Biochemist: The target is an HTH gntR-type domain-containing protein from Alphaproteobacteria. How does a binder cover a helical surface where long, charged arginines lie beside small alanines and a glycine? We start with a 63-residue minibinder.

Target: MAEPTSETYRIYATLPAQIAVRIGQAIVDGEFAPGEKLREVDLASRFGVSRASVREALRSVEREGLVTILPQRGAQVTALSAPEVQDVFDIRASLMGLVCHRFTTSATPQMRQQLDRLLKELRAARDDGEAYSRASLAISEFCVRNVGSRRLADLVLSFARQTARYNRLSFASAERRRQSLANWRGLVAAVTGGDAPEAERLARQLVLDTRDTALKMLADEKG

Starting binder: LKFNLDPDLLSPSEKIAYIFFFDEFQEEKKEANFGDEEERQAFEKEFQEEYDDMEEAFKRNRR

Structural biologist: The structures and effects I describe are computed predictions, plausible but untested by experiment. Every residue I mention with a number above 100 is the target's; the others are the binder's. Two binder helices face the site, and each step is compared with the parent sequence, the best design so far.

Biochemist: What happens with E28→D in helix 1 and M54→S in helix 2?

Structural biologist: E28 forms a salt bridge with R123, and M54 rests against A182 and R185. The variant is predicted to bind far worse, with no reliable placement on the target. Aspartate has less reach and serine offers little nonpolar surface, so either could be responsible.

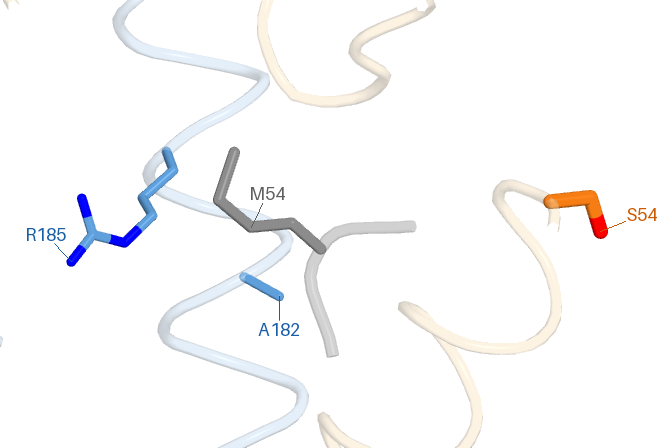
M54→S overlaid on the parent's pose, with the old side chain gray, the new one orange, and target A182 and R185 blue. Dashes in these pictures mark polar contacts in a single prediction; the text counts only contacts that most of the models share.

Biochemist: And A57→E with N61→S, both in helix 2?

Structural biologist: A57 grazes A182 and N183. N61 hydrogen-bonds to N183, makes a backbone hydrogen bond with R201 and lies against L202. The pair is computed to be strongly unfavorable, leaving the binding mode uncertain. Glutamate may bring charge into a confined space, while serine may fall short of asparagine's partners.

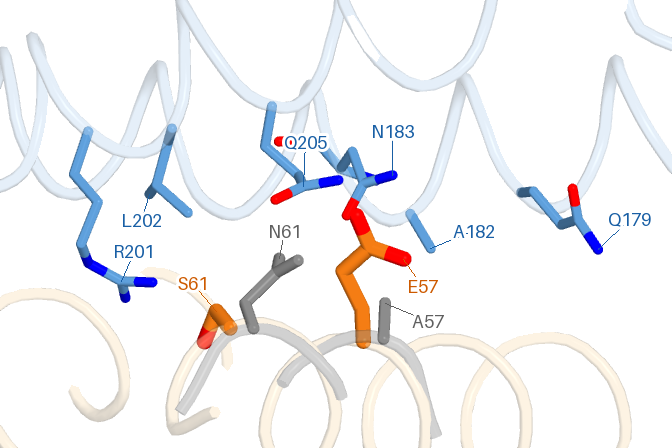
N61→S and A57→E overlaid on the parent's pose, near target A182, N183, R201 and L202.

Biochemist: What about I16→T and F21→S in helix 1?

Structural biologist: I16 covers A189 and T192, and F21 lies against R185. This step is predicted to impair binding severely, and no dependable complex emerges. Both replacements are smaller and more polar, which suggests a loss of hydrophobic packing.

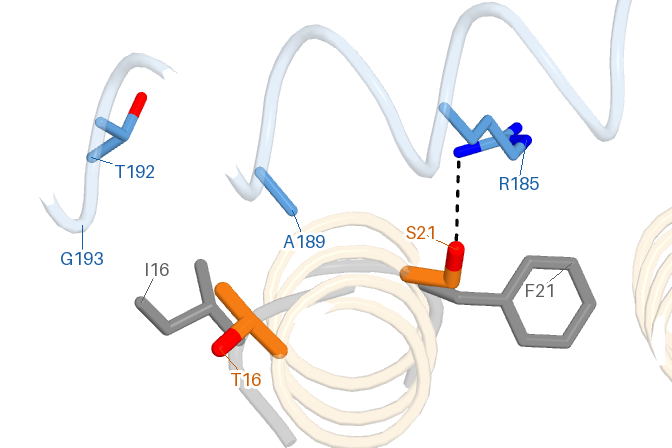
I16→T and F21→S with target R185, A189 and T192.

Biochemist: Suppose F21→E comes with F58→Q in helix 2.

Structural biologist: F21 contacts R185, while F58 sits over G186. Binding is predicted to be much worse, and the new contacts cannot be assigned. Glycine leaves an open patch on a helix that a flat ring can cover, and polar side chains probably replace such packing poorly.

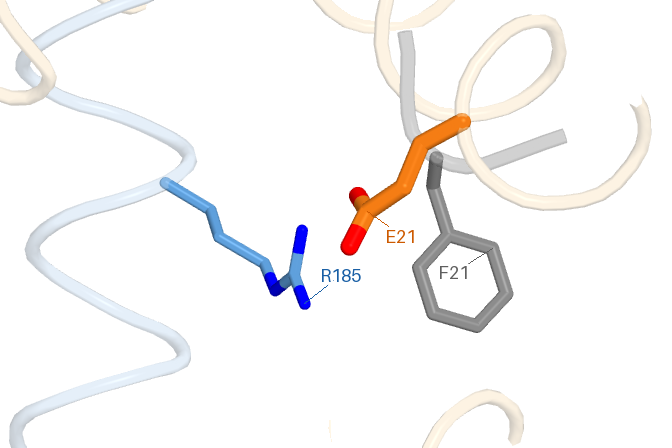
F21→E overlaid on the parent's pose, beside target R185.

Biochemist: How do E46→A and R60→Y fare in helix 2?

Structural biologist: E46 pairs with R126, although it is also near the like-charged D127, and R60 pairs with D209. The variant is predicted to bind worse and has no clear placement. Any relief of repulsion from D127 seems outweighed by giving up the salt bridges.

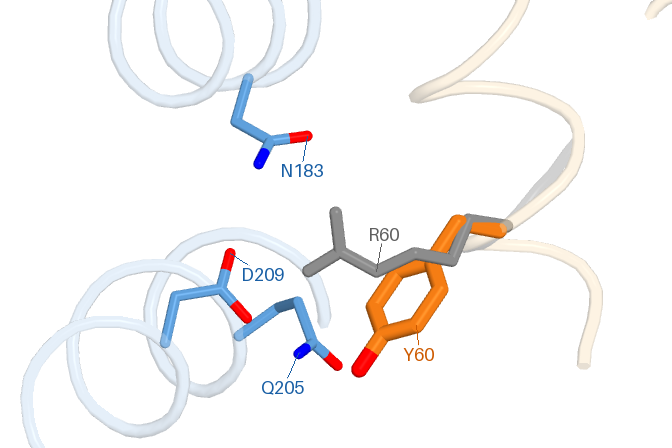
R60→Y with target N183, Q205 and D209.

Biochemist: What of F21→Y with E50→I?

Structural biologist: F21 leans on R185. E50, in helix 2, lies along R123 and forms salt bridges with R123, R126 and R185. This combination is computed to be highly unfavorable, without a trustworthy pose. Isoleucine cannot balance that cluster of positive charge, a likely cause, though tyrosine's hydroxyl may contribute.

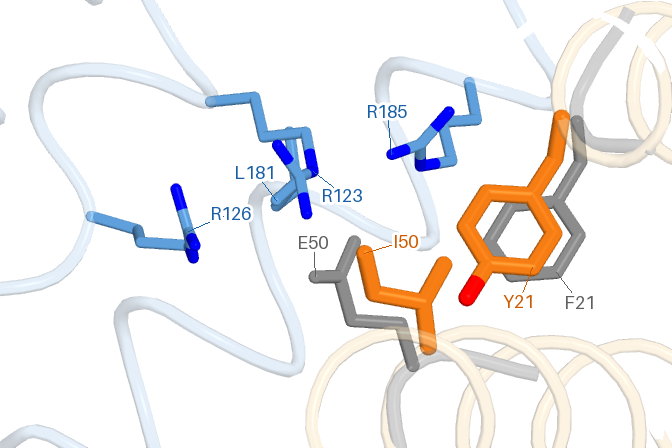
E50→I and F21→Y overlaid on the parent's pose, near target R123, R126 and R185.

Biochemist: And E24→K together with E50→R?

Structural biologist: E24 reaches from helix 1 to pair with R123 and R185, the same arginines that E50 engages along with R126. The substitutions are predicted to impair binding greatly. The binder finds no convincing position, presumably because positive side chains now face a positive patch.

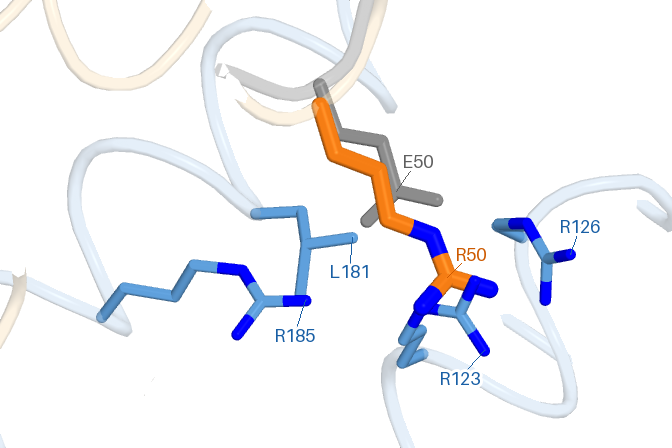
E50→R overlaid on the parent's pose, near target R123, R126 and R185.

Biochemist: What does E24→R with E28→R do?

Structural biologist: Both glutamates pair with R123, and E24 also with R185. This variant is predicted to bind far worse, with its pose unresolved. Repulsion is again plausible, even with E50 intact. The starting design remains the parent sequence.

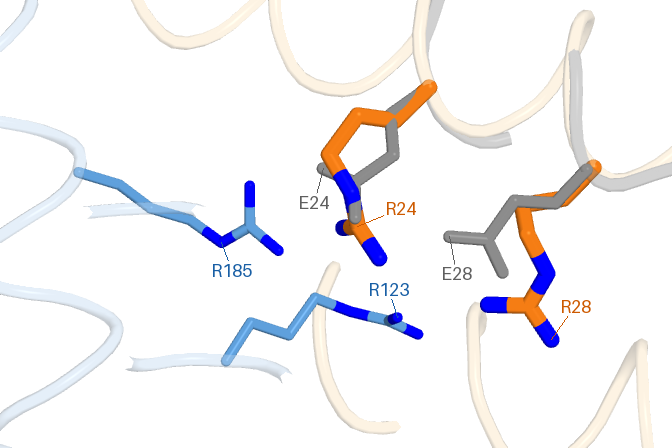
E24→R and E28→R overlaid on the parent's pose, near target R123 and R185.

Biochemist: How about F47→W and E56→K in helix 2?

Structural biologist: F47 rests on R123, and E56 has no persistent target contact. The pair is predicted to improve binding, so both enter the parent sequence. W47 still rests on R123 and K56 has no regular partner, while E24 loses its salt bridge to R123. The larger indole may offer arginine a better surface, but I cannot separate that from the charge change at position 56.

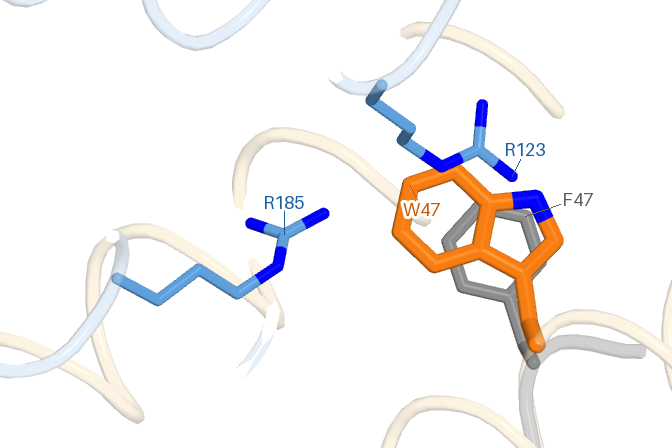
F47→W with target R123 and R185.

Biochemist: From there, what follows from N33→K and F58→I?

Structural biologist: N33 is a loop residue without a lasting target contact, and F58 covers G186. This step is computed to be unfavorable. Neither new residue engages the target consistently. R60 gains a hydrogen bond to N183, but N61 loses its own, and M54 comes off A182. Branched isoleucine may fail to cover the glycine as the ring does, unsettling its neighbors.

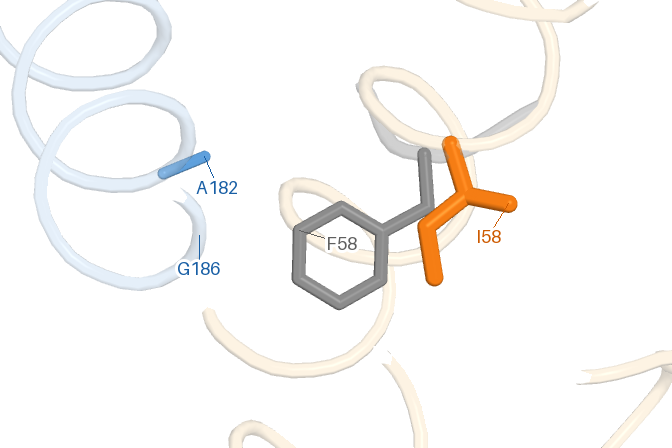
F58→I with target A182 and G186.

Biochemist: What happens with M54→L and A57→L?

Structural biologist: M54 lies against A182 and R185, while A57 only brushes A182 and N183. The variant is predicted to bind better and becomes the parent sequence. L54 just skims A182, R185 and G186, but L57 settles against N183 and L202. R60 adds contact with Q205. N61 trades its earlier hydrogen bonds and L202 contact for packing and a new hydrogen bond with R201. Filling space at position 57 looks like the gain, although neither substitution is tested alone.

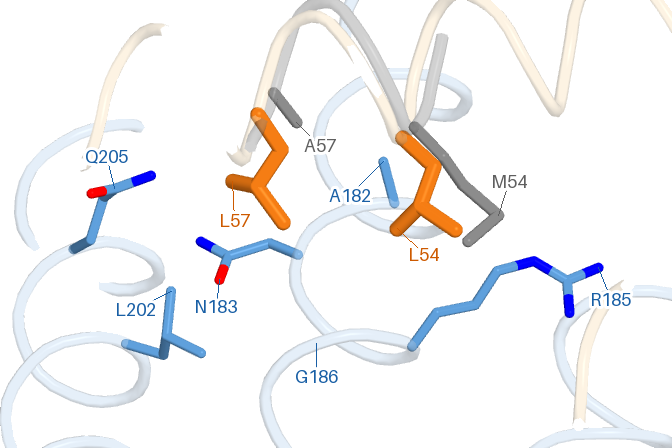
A57→L and M54→L with target A182, N183, R185 and L202.

Biochemist: And L9→K with F20→Y?

Structural biologist: L9, in a loop, has no stable target partner, and F20, in helix 1, touches T192. Predicted binding is about the same, so the parent sequence stays. K9 remains unengaged, Y20 keeps the T192 contact, and E46 adds packing against R126. Either ring seems to serve at position 20.

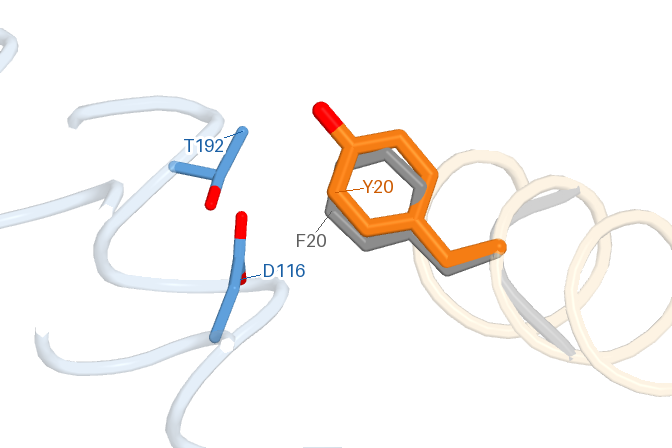
F20→Y with target D116 and T192.

Biochemist: What about A17→D in helix 1 with L57→Y?

Structural biologist: A17 lightly contacts R185 and A189, and L57 fits against N183 and L202. The pair is predicted to impair binding sharply, and no reliable arrangement appears. Aspartate may be costly to bury even near an arginine, or tyrosine may be too bulky for leucine's space.

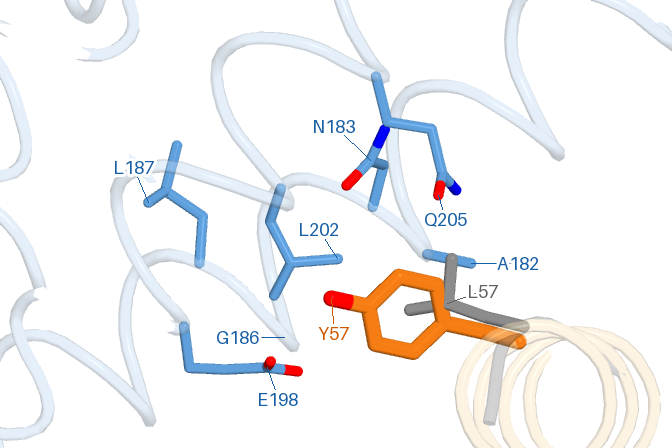
L57→Y overlaid on the parent's pose, near target N183, G186 and L202.

Biochemist: How does E24→Q with Q41→K turn out?

Structural biologist: E24 now pairs with R185 alone, and Q41, in helix 2, makes no sustained target contact. The variant is predicted to bind much worse. Q24 hydrogen-bonds to R185, and K41 stays unengaged. S13 gains a hydrogen bond to D195, while I16 loses T192. A neutral hydrogen bond may be a poor replacement for the salt bridge, and both substitutions make the binder less negative.

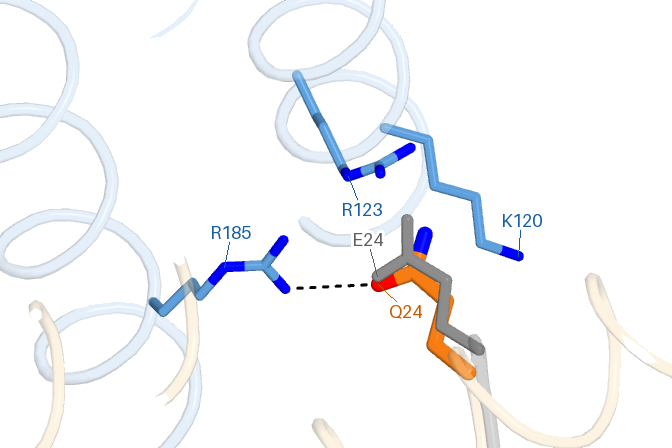
E24→Q with target K120, R123 and R185.

Biochemist: And if E24→Q comes with E49→Q instead?

Structural biologist: E24 has its R185 salt bridge, and E49, in helix 2, has only glancing contact with R178. This too is computed to be strongly unfavorable, now without a settled pose. The shared substitution points toward a need for charge at position 24, without isolating it.

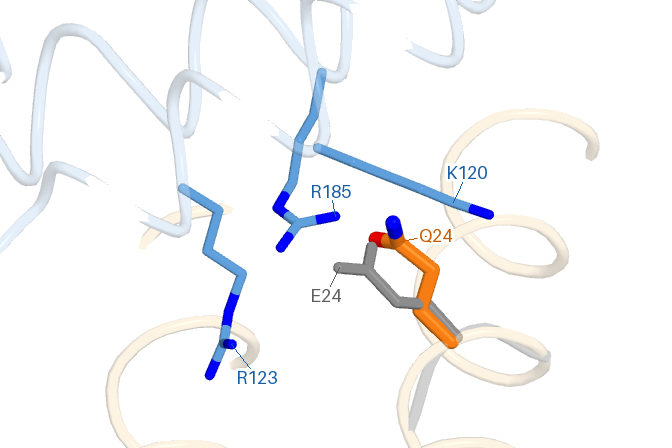
E24→Q overlaid on the parent's pose, near target K120, R123 and R185.

Biochemist: What do F21→Y and E24→G do together?

Structural biologist: Both original residues engage R185, F21 by packing and E24 by charge. Binding is predicted to be far worse. The binder adopts a different pose, with Y21 against R151 and L155 and hydrogen-bonded to the L152 backbone, and G24 just reaching R151. The new contacts probably reflect a lost hold on R185, and glycine may also weaken the helix.

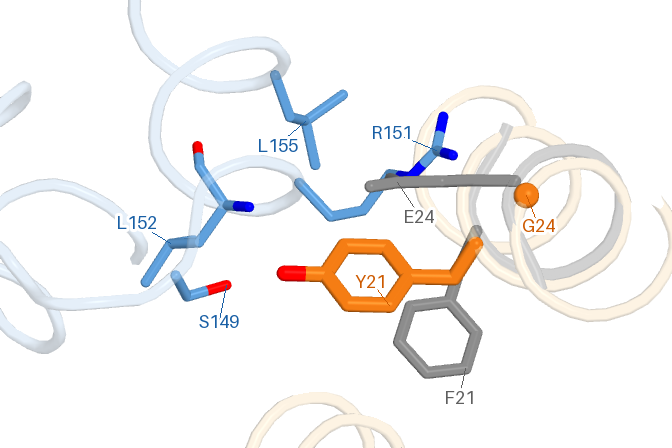
F21→Y and E24→G with the parent overlaid on the new pose, near target R151, L152 and L155.

Biochemist: What about I16→L and D53→A?

Structural biologist: I16 contacts A189 and T192, while D53, in helix 2, lies against R178 and forms a salt bridge with it. The step is computed to be roughly neutral and is not carried forward. L16 keeps the same partners, and A53 still touches R178. F20 adds packing with A189 and E46 with R126, while E14 approaches the like-charged E198. The R178 salt bridge may be dispensable, or the added packing may offset its loss.

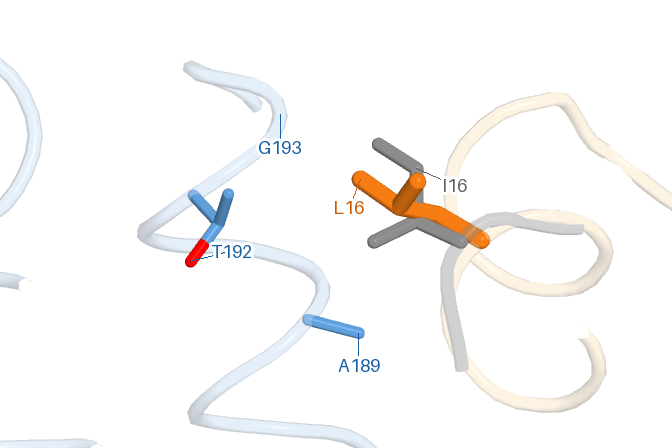
I16→L with target A189, T192 and G193.

Biochemist: And A17→S with E50→R?

Structural biologist: A17 brushes R185 and A189, and E50 pairs with R123, R126 and R185. The variant is predicted to bind far worse, with no dependable placement. Charge reversal among the arginines is the likeliest reason, though serine may add a cost.

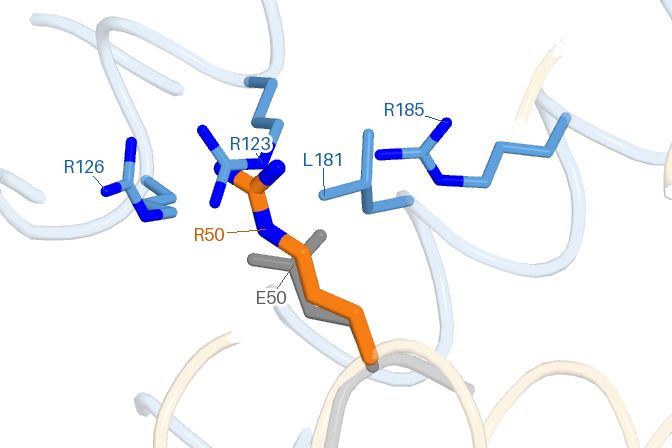
E50→R overlaid on the parent's pose, beside target R123, R126, L181 and R185.

Biochemist: Which design is best overall?

Structural biologist: The one carrying F47→W, M54→L, E56→K and A57→L. It is predicted to bind far better than the start, and its interface is modelled with confidence.

Its sequence: LKFNLDPDLLSPSEKIAYIFFFDEFQEEKKEANFGDEEERQAFEKEWQEEYDDLEKLFKRNRR

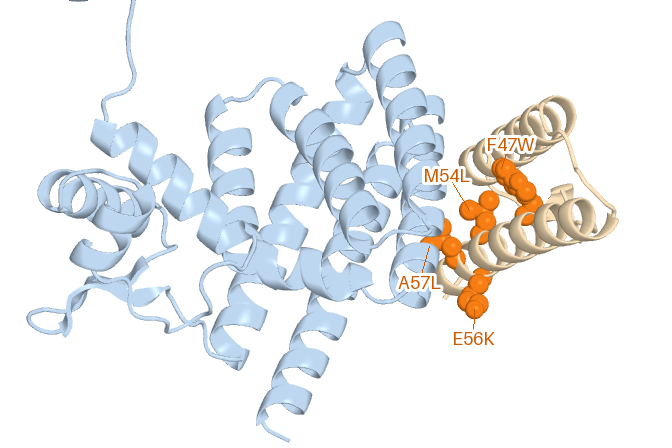
The final complex, with the target pale blue, the binder pale orange and side chains that differ from the start as orange spheres.

Biochemist: So what does this target want from a binder?

Structural biologist: The predictions favor glutamates at binder positions 24 and 50, facing the target's cluster of R123, R126 and R185, with F21 and W47 laying rings against the arginines. Salt bridges from E46 to R126 and from R60 to D209 appear worth keeping. They also favor nonpolar cover over the neighboring surface: isoleucine or leucine at 16, phenylalanine or tyrosine at 20, phenylalanine at 58 over G186, and leucine at 57 against N183 and L202, accompanied by leucine at 54. The charge at 53 seems more negotiable.

They disfavor neutralizing or reversing the charge at 24 or 50, small polar residues at 16, 21 or 54, removing the ring at 58, and glutamate or tyrosine at 57. Because the substitutions come in pairs, each preference is an inference, but together they point to acids facing the arginine cluster and closely fitted hydrophobic side chains beside it.